The target is a CARD domain-containing protein from bacteria, and the binder is a nanobody.

Target sequence: MEQREIELIEQLVGQDSEINALWNQHNEFKKLIDKMEAKSYLSDTETQEVKELKKKKLAGKTKLQALLDKHK

Starting nanobody: QVQLVESGGGLVQAGGSLRLSCAASGFTDSISAMAWYRQAPGKEREWVAAIRTSSGNPRYADSVKGRFTISRDNAKNTVYLQMNSLKPEDTAVYYCNVVTRTEDGNLYNYWGQGTQVTVSA

Backbone model:
Amino acid sequence: MEQREIELIEQLVGQDSEINALWNQHNEFKKLIDKMEAKSYLSDTETQEVKELKKKKLAGKTKLQALLDKHK
Amino acid sequence: QVQLVESGGGLVQAGGSLRLSCAASGFTDSISAMAWYRQAPGKEREWVAAIRTSSGNPRYADSVKGRFTISRDNAKNTVYLQMNSLKPEDTAVYYCNVVTRTEDGNLYNYWGQGTQVTVSA
């Protein structure tokens, strides 16, 4: 997410609870993915979990961007 | 405990002025922005003005631009709304809003109880 988009999100979280929820969810997925990818080794199960988290993160980001476009 | 205390509302004739204040206390996370919203009877709450704490840059809804001025006292965590050239359409409950940001980047909203502004024709 670019800084300009982050600033728009901060302006809109009081106006749209869904934008707020999607932004915080995005941060939580990013945190989990970063923690797992910082490990020196991932099992096959862990590799699949990271792929699933990345899919969820992307889906949430896509929805968030669509909501932001309505306010641009 | 987090607390937002609004003041300055009241009854004023059209063309008049009011200054709203909101004092924020008890916040442990960084305050990212402070804002004013309003809600007229039977309408949805609408954004009026906001100020970012990092830059001090104000922003305004089109309906109030040129008439209202938002400002902040950083030392006191207090935000003000100077409302000039008031119109009956400005009649609403005005709510203070604070947005905090955690170290992880999560955003949280906090709301005051509201202060009534009534503008008579």

Every structure and every shift in affinity described here comes from a computational model judging predicted complexes; nothing is measured.

## Trial 1: L107H

Problem: L107 sits in CDR3 of the binder, packed against the target's E10, V13 and W23, while its backbone hydrogen-bonds to N20 and N24. Can histidine take over this spot?

Solution: L107H is expected to reduce affinity strongly, so the starting design stays the reference. The model no longer settles on a confident placement, leaving no new contacts to read. A likely reason is that histidine's more polar ring suits the greasy surface of V13 and W23 less well than leucine does.

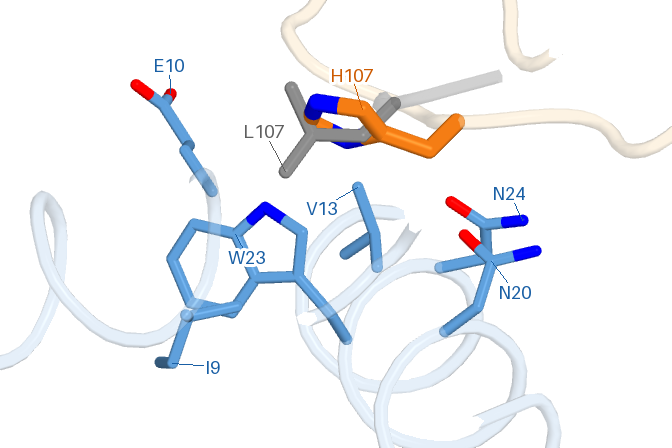
Close-up of L107H, with the old side chain in gray, the new one in orange and target residues I9, E10, V13, N20, W23 and N24 in blue. Dashes in these pictures mark polar contacts in a single prediction; the text counts only contacts that most of the models share.

## Trial 2: A50T

Problem: A50, in CDR2, has no lasting contact with the target. What happens when this small methyl side chain becomes threonine, which is slightly larger and carries a hydroxyl?

Solution: A50T is expected to enhance affinity, and it becomes part of the reference. T50 now lightly touches the target's Q11. The added size and polarity plausibly suit a polar neighbor like glutamine, though so light a contact explains only part of the gain.

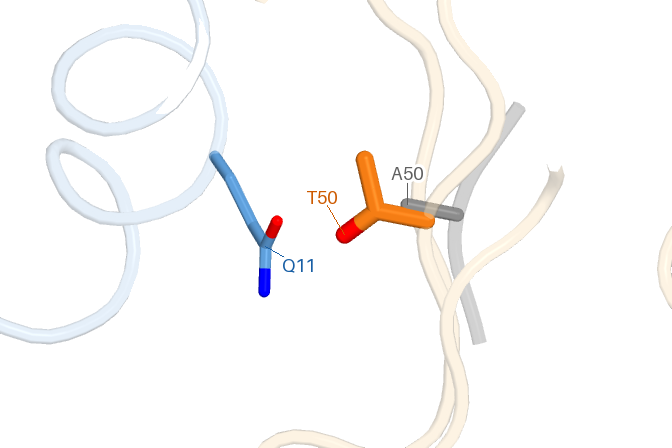
Close-up of A50T beside target residue Q11.

## Trial 3: R101N

Problem: R101 in CDR3 only grazes the target's E10. Does it matter if this long, positively charged side chain becomes a short, neutral asparagine?

Solution: The change is expected to reduce affinity by a large margin, and the reference keeps R101. N101 still grazes E10, so the contacts alone look much the same. The loss of a positive charge near an acidic residue is a reasonable suspect.

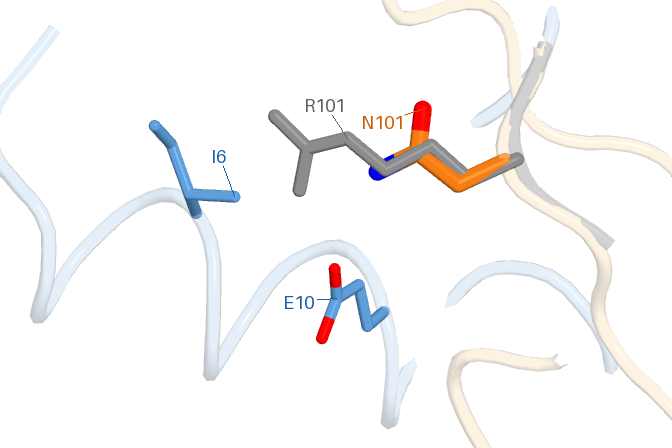
Close-up of R101N with target residues I6 and E10.

## Trial 4: D104S, N106Q and L107Y

Problem: Three CDR3 residues change together. D104 forms a salt bridge with the target's K31 but lies near the like-charged E28. N106 packs against N24 and hydrogen-bonds to N27 and E28. L107 packs against I9, E10, V13 and W23, with backbone hydrogen bonds to N20 and N24. Can serine, glutamine and tyrosine replace them?

Solution: Together they are expected to reduce affinity severely, and the reference is unchanged. No reliable pose emerges for the new side chains. The trio gives up the charge that pairs with K31 and puts a bulky ring where leucine was, but the trial cannot say which change does the harm.

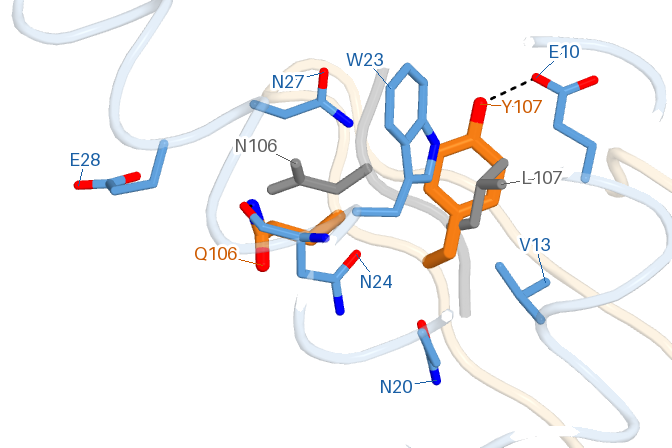
Close-up of L107Y and N106Q with target residues E10, V13, N20, W23, N24, N27 and E28.

## Trial 5: Y108L

Problem: Y108, also in CDR3, makes slight contact with the target's N24. Would leucine, which lacks the aromatic ring and hydroxyl, serve as well?

Solution: Y108L is expected to reduce affinity, so tyrosine stays in the reference. L108 has no stable contact with the target. Losing the larger, partly polar side chain may matter, but the original touch is so slight that the contacts explain little.

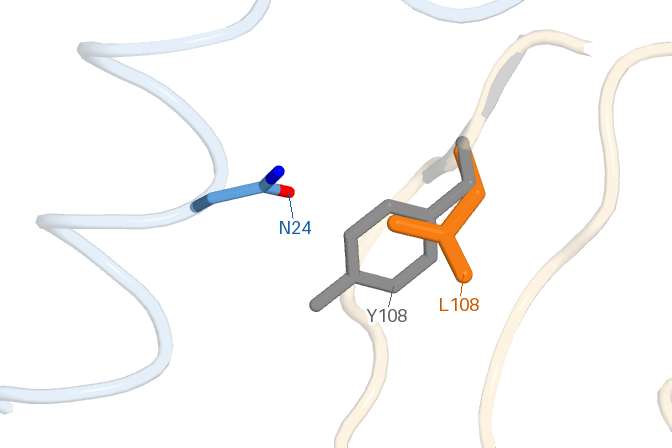
Close-up of Y108L with target residue N24.

## Trial 6: R52K, G105I and Y108F

Problem: R52 in CDR2 packs against the target's E7 and forms a salt bridge with it. In CDR3, the backbone of G105 hydrogen-bonds to W23 and N27, and Y108 brushes N24. How does the interface respond to lysine, isoleucine and phenylalanine at these three positions?

Solution: A large reduction in affinity is expected, and none of the three is carried forward. The model finds no dependable placement for them. Lysine keeps the positive charge and phenylalanine keeps the ring, so the bulk of isoleucine in place of glycine is a candidate cause, though not an isolated one.

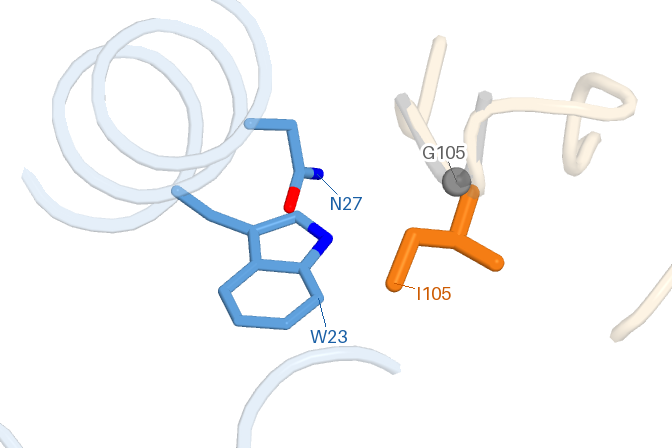
Close-up of G105I with target residues W23 and N27.

## Trial 7: G105Y

Problem: G105 has no side chain, and it meets the target's W23 and N27 through backbone hydrogen bonds. Is there room here for a large aromatic residue?

Solution: G105Y is expected to reduce affinity, and glycine remains in the reference. Y105 keeps both backbone hydrogen bonds, so the listed contacts don't explain the loss. The cost of fitting a bulky side chain at this spot is one possibility.

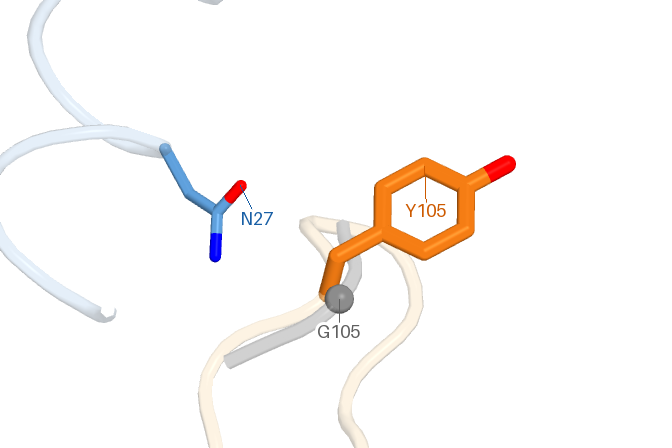
Close-up of G105Y with target residue N27.

## Trial 8: R52S

Problem: R52 pairs its positive charge with the target's acidic E7. What if a small, neutral serine takes its place?

Solution: The change is expected to enhance affinity, and S52 joins the reference. The salt bridge disappears, but S52 still packs against E7, and the neighboring binder residues S55 and N57 now hydrogen-bond to it. Several small polar groups appear to satisfy E7 better than one long charged side chain.

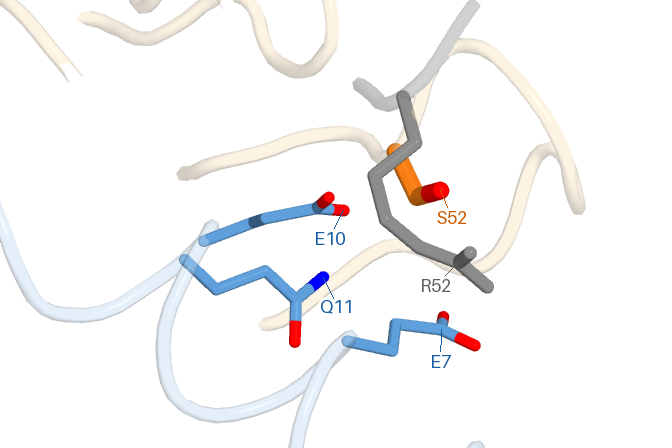
Close-up of R52S with target residues E7, E10 and Q11.

## Trial 9: D104G

Problem: D104 has a mixed role, with a salt bridge to the target's K31 and an unfavorable closeness to the like-charged E28. What is the net effect of removing its side chain altogether?

Solution: D104G is expected to leave affinity about the same, so the reference stands. G104 only skims N27 and K31. Losing a favorable charge pair and an unfavorable one together may roughly cancel out.

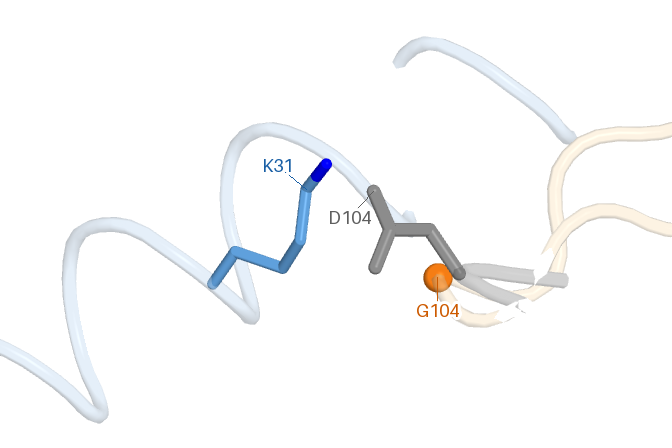
Close-up of D104G with target residue K31.

## Trial 10: G105P, N106T and Y108A

Problem: This trial changes three CDR3 positions: G105, with its backbone hydrogen bonds to W23 and N27; N106, which packs against N24 and hydrogen-bonds to N27 and E28; and Y108, which lightly meets N24. Can proline, threonine and alanine stand in?

Solution: The set is expected to reduce affinity greatly, and the reference does not move. There is no trustworthy pose to inspect. Proline has no backbone NH to offer and stiffens the chain, which could disturb this loop, but the other two changes may share the blame.

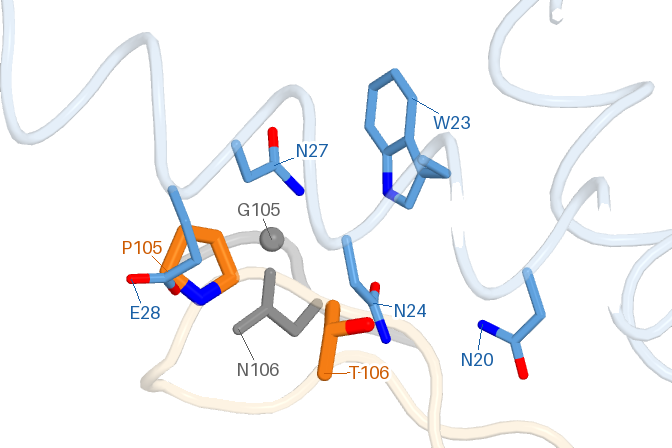
Close-up of N106T and G105P, laid onto the earlier design's pose, with target residues N20, W23, N24, N27 and E28.

## Trial 11: S32K, N106S and N109H

Problem: S32 in CDR1 packs against the target's E10. In CDR3, N106 packs against N24 and hydrogen-bonds to N27 and E28, while the N109 side chain packs against V13 and hydrogen-bonds to N20 and to the backbone of V13 and G14. What do lysine, serine and histidine do here?

Solution: Affinity is expected to fall sharply, and all three are left behind. K32 still packs against E10, but S106 makes only faint contact with W23, N24 and N27, and H109 packs against V13 and G14 without the hydrogen bonds. Those losses probably contribute, though the trial doesn't separate the changes.

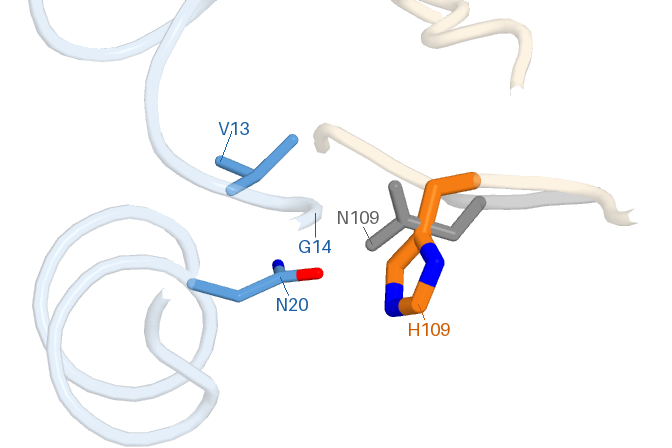
Close-up of N109H with target residues V13, G14 and N20.

## Trial 12: S32A, G105A and N106I

Problem: The same S32 contact with E10 is in play, along with the G105 backbone bonds to W23 and N27 and the N106 contacts with N24, N27 and E28. What follows from alanine, alanine and isoleucine?

Solution: The combination is expected to enhance affinity, and all three changes enter the reference. A32 still packs against E10, A105 keeps its backbone bond to W23 but not N27, and I106 packs against N24 without the old hydrogen bonds. D104 also no longer sits close to E28, and easing that repulsion may help. No single change can claim the gain.

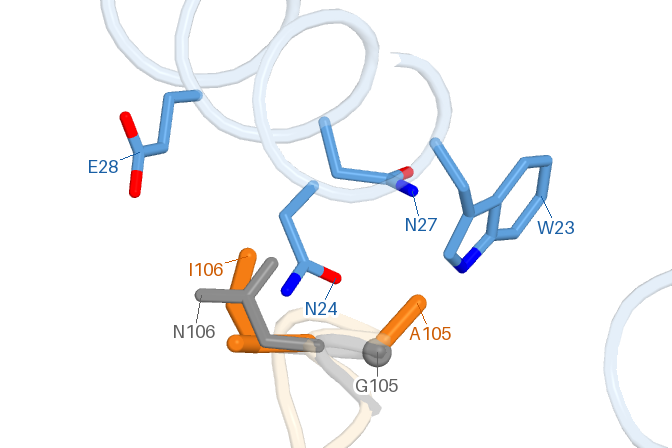
Close-up of N106I and G105A with target residues W23, N24, N27 and E28.

## Trial 13: T50A

Problem: T50 now packs against the target's Q11. Does it still matter in the updated reference, or can alanine return?

Solution: T50A is expected to reduce affinity, so threonine stays. A50 also packs against Q11, and N109 even gains a hydrogen bond to the backbone of G14, so the contacts don't account for the drop. Threonine's extra size and polarity remain a plausible advantage.

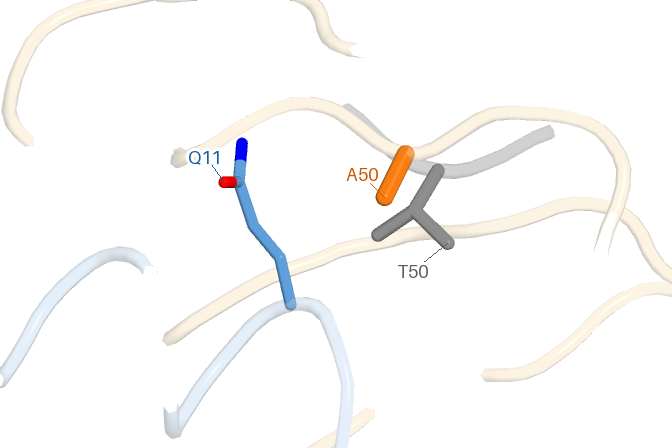
Close-up of T50A with target residue Q11.

## Trial 14: A33G, D104S and I106A

Problem: A33 in CDR1 lightly touches the target's E10, D104 packs against K31 and forms a salt bridge with it, and I106 packs against N24. Can all three be trimmed, to glycine, serine and alanine?

Solution: Together they are expected to reduce affinity, and the reference is kept. G33 loses its contact, S104 only grazes N27, and A106 only grazes N24. S52 and N57 also loosen their hold on E7. The lost charge pair and smaller packing surface are likely factors, but their shares are unknown.

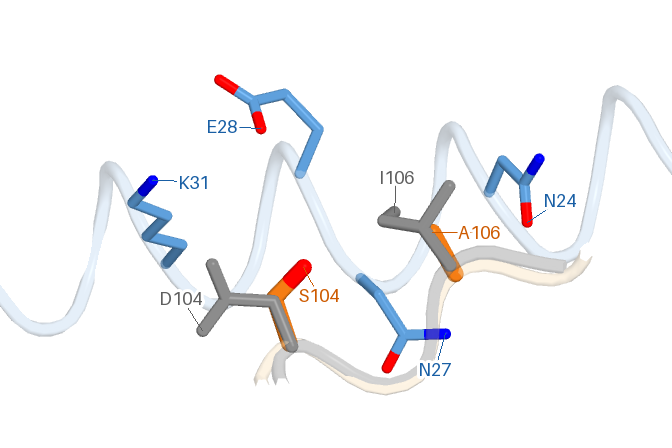
Close-up of D104S and I106A with target residues N24, N27, E28 and K31.

## Trial 15: S52R

Problem: S52 packs against the target's E7 and hydrogen-bonds to it. Would arginine, with its positive charge, do better in the current reference?

Solution: S52R is expected to reduce affinity, and serine holds its place. R52 regains the salt bridge with E7, but S55 and N57 lose their hydrogen bonds to that residue, and N57 also loses its backbone bond to Q11. One charge pair seems not to repay the loss of this polar cluster.

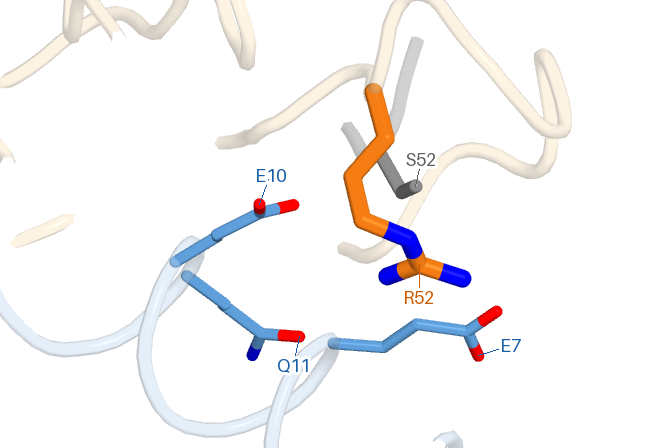
Close-up of S52R with target residues E7, E10 and Q11.

## Trial 16: L107Q

Problem: L107 still packs against E10, V13 and W23, with a backbone hydrogen bond to N24. Can glutamine, similar in length but polar, replace it?

Solution: L107Q is expected to reduce affinity drastically, and leucine stays. The model offers no confident pose. Swapping a greasy side chain for a polar amide probably weakens the packing around V13 and W23.

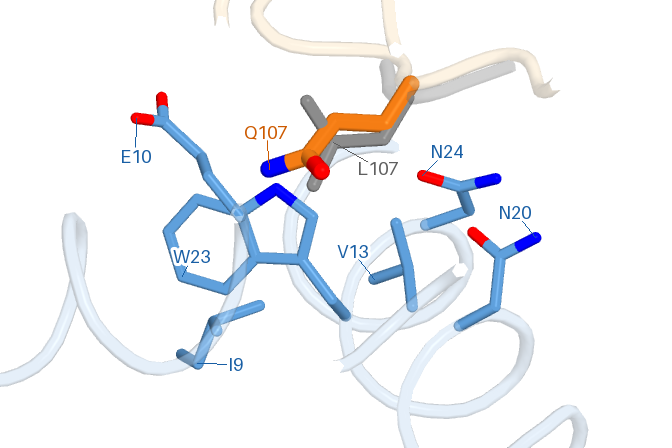
Close-up of L107Q, laid onto the earlier design's pose, with target residues I9, E10, V13, N20, W23 and N24.

## The best design

The best design is the reference set in trial 12, which carries S32A, A50T, R52S, G105A and N106I. It is expected to enhance affinity strongly over the starting nanobody.

Final nanobody: QVQLVESGGGLVQAGGSLRLSCAASGFTDSIAAMAWYRQAPGKEREWVATISTSSGNPRYADSVKGRFTISRDNAKNTVYLQMNSLKPEDTAVYYCNVVTRTEDAILYNYWGQGTQVTVSA

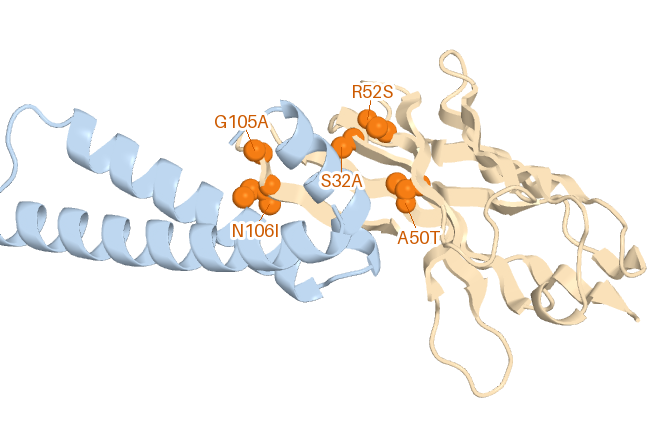
The whole final complex, with the target in pale blue, the binder in pale orange and the side chains that differ from the start as orange spheres.

## What this target wants from a binder

The predictions favor a leucine at 107, set among the target's E10, V13 and W23. Histidine and glutamine each fail there alone, and tyrosine fails in company, so polar or bulky aromatic replacements are best avoided.

Around E7, they favor small polar side chains: S52, S55 and N57 share this acidic residue in the final model. Arginine at 52 does worse in both directions of the test, despite its salt bridge. Threonine at 50, beside Q11, likewise beats alanine both times.

Charge still matters elsewhere. R101 should stay, and the final model pairs it with E10. D104 pairs with K31, but its value is less certain: glycine alone makes no clear difference, and serine appears only in weaker combinations.

Position 105 favors a small residue. Tyrosine is unfavorable alone, isoleucine and proline appear only in failed groups, and alanine is accepted within a successful one. At 106, isoleucine against N24 works in that same group, but its own contribution is untested. Y108 is better kept than changed to leucine. N109 hydrogen-bonds to the backbone of V13, and histidine there belongs to a failed group, so keeping asparagine is the cautious choice.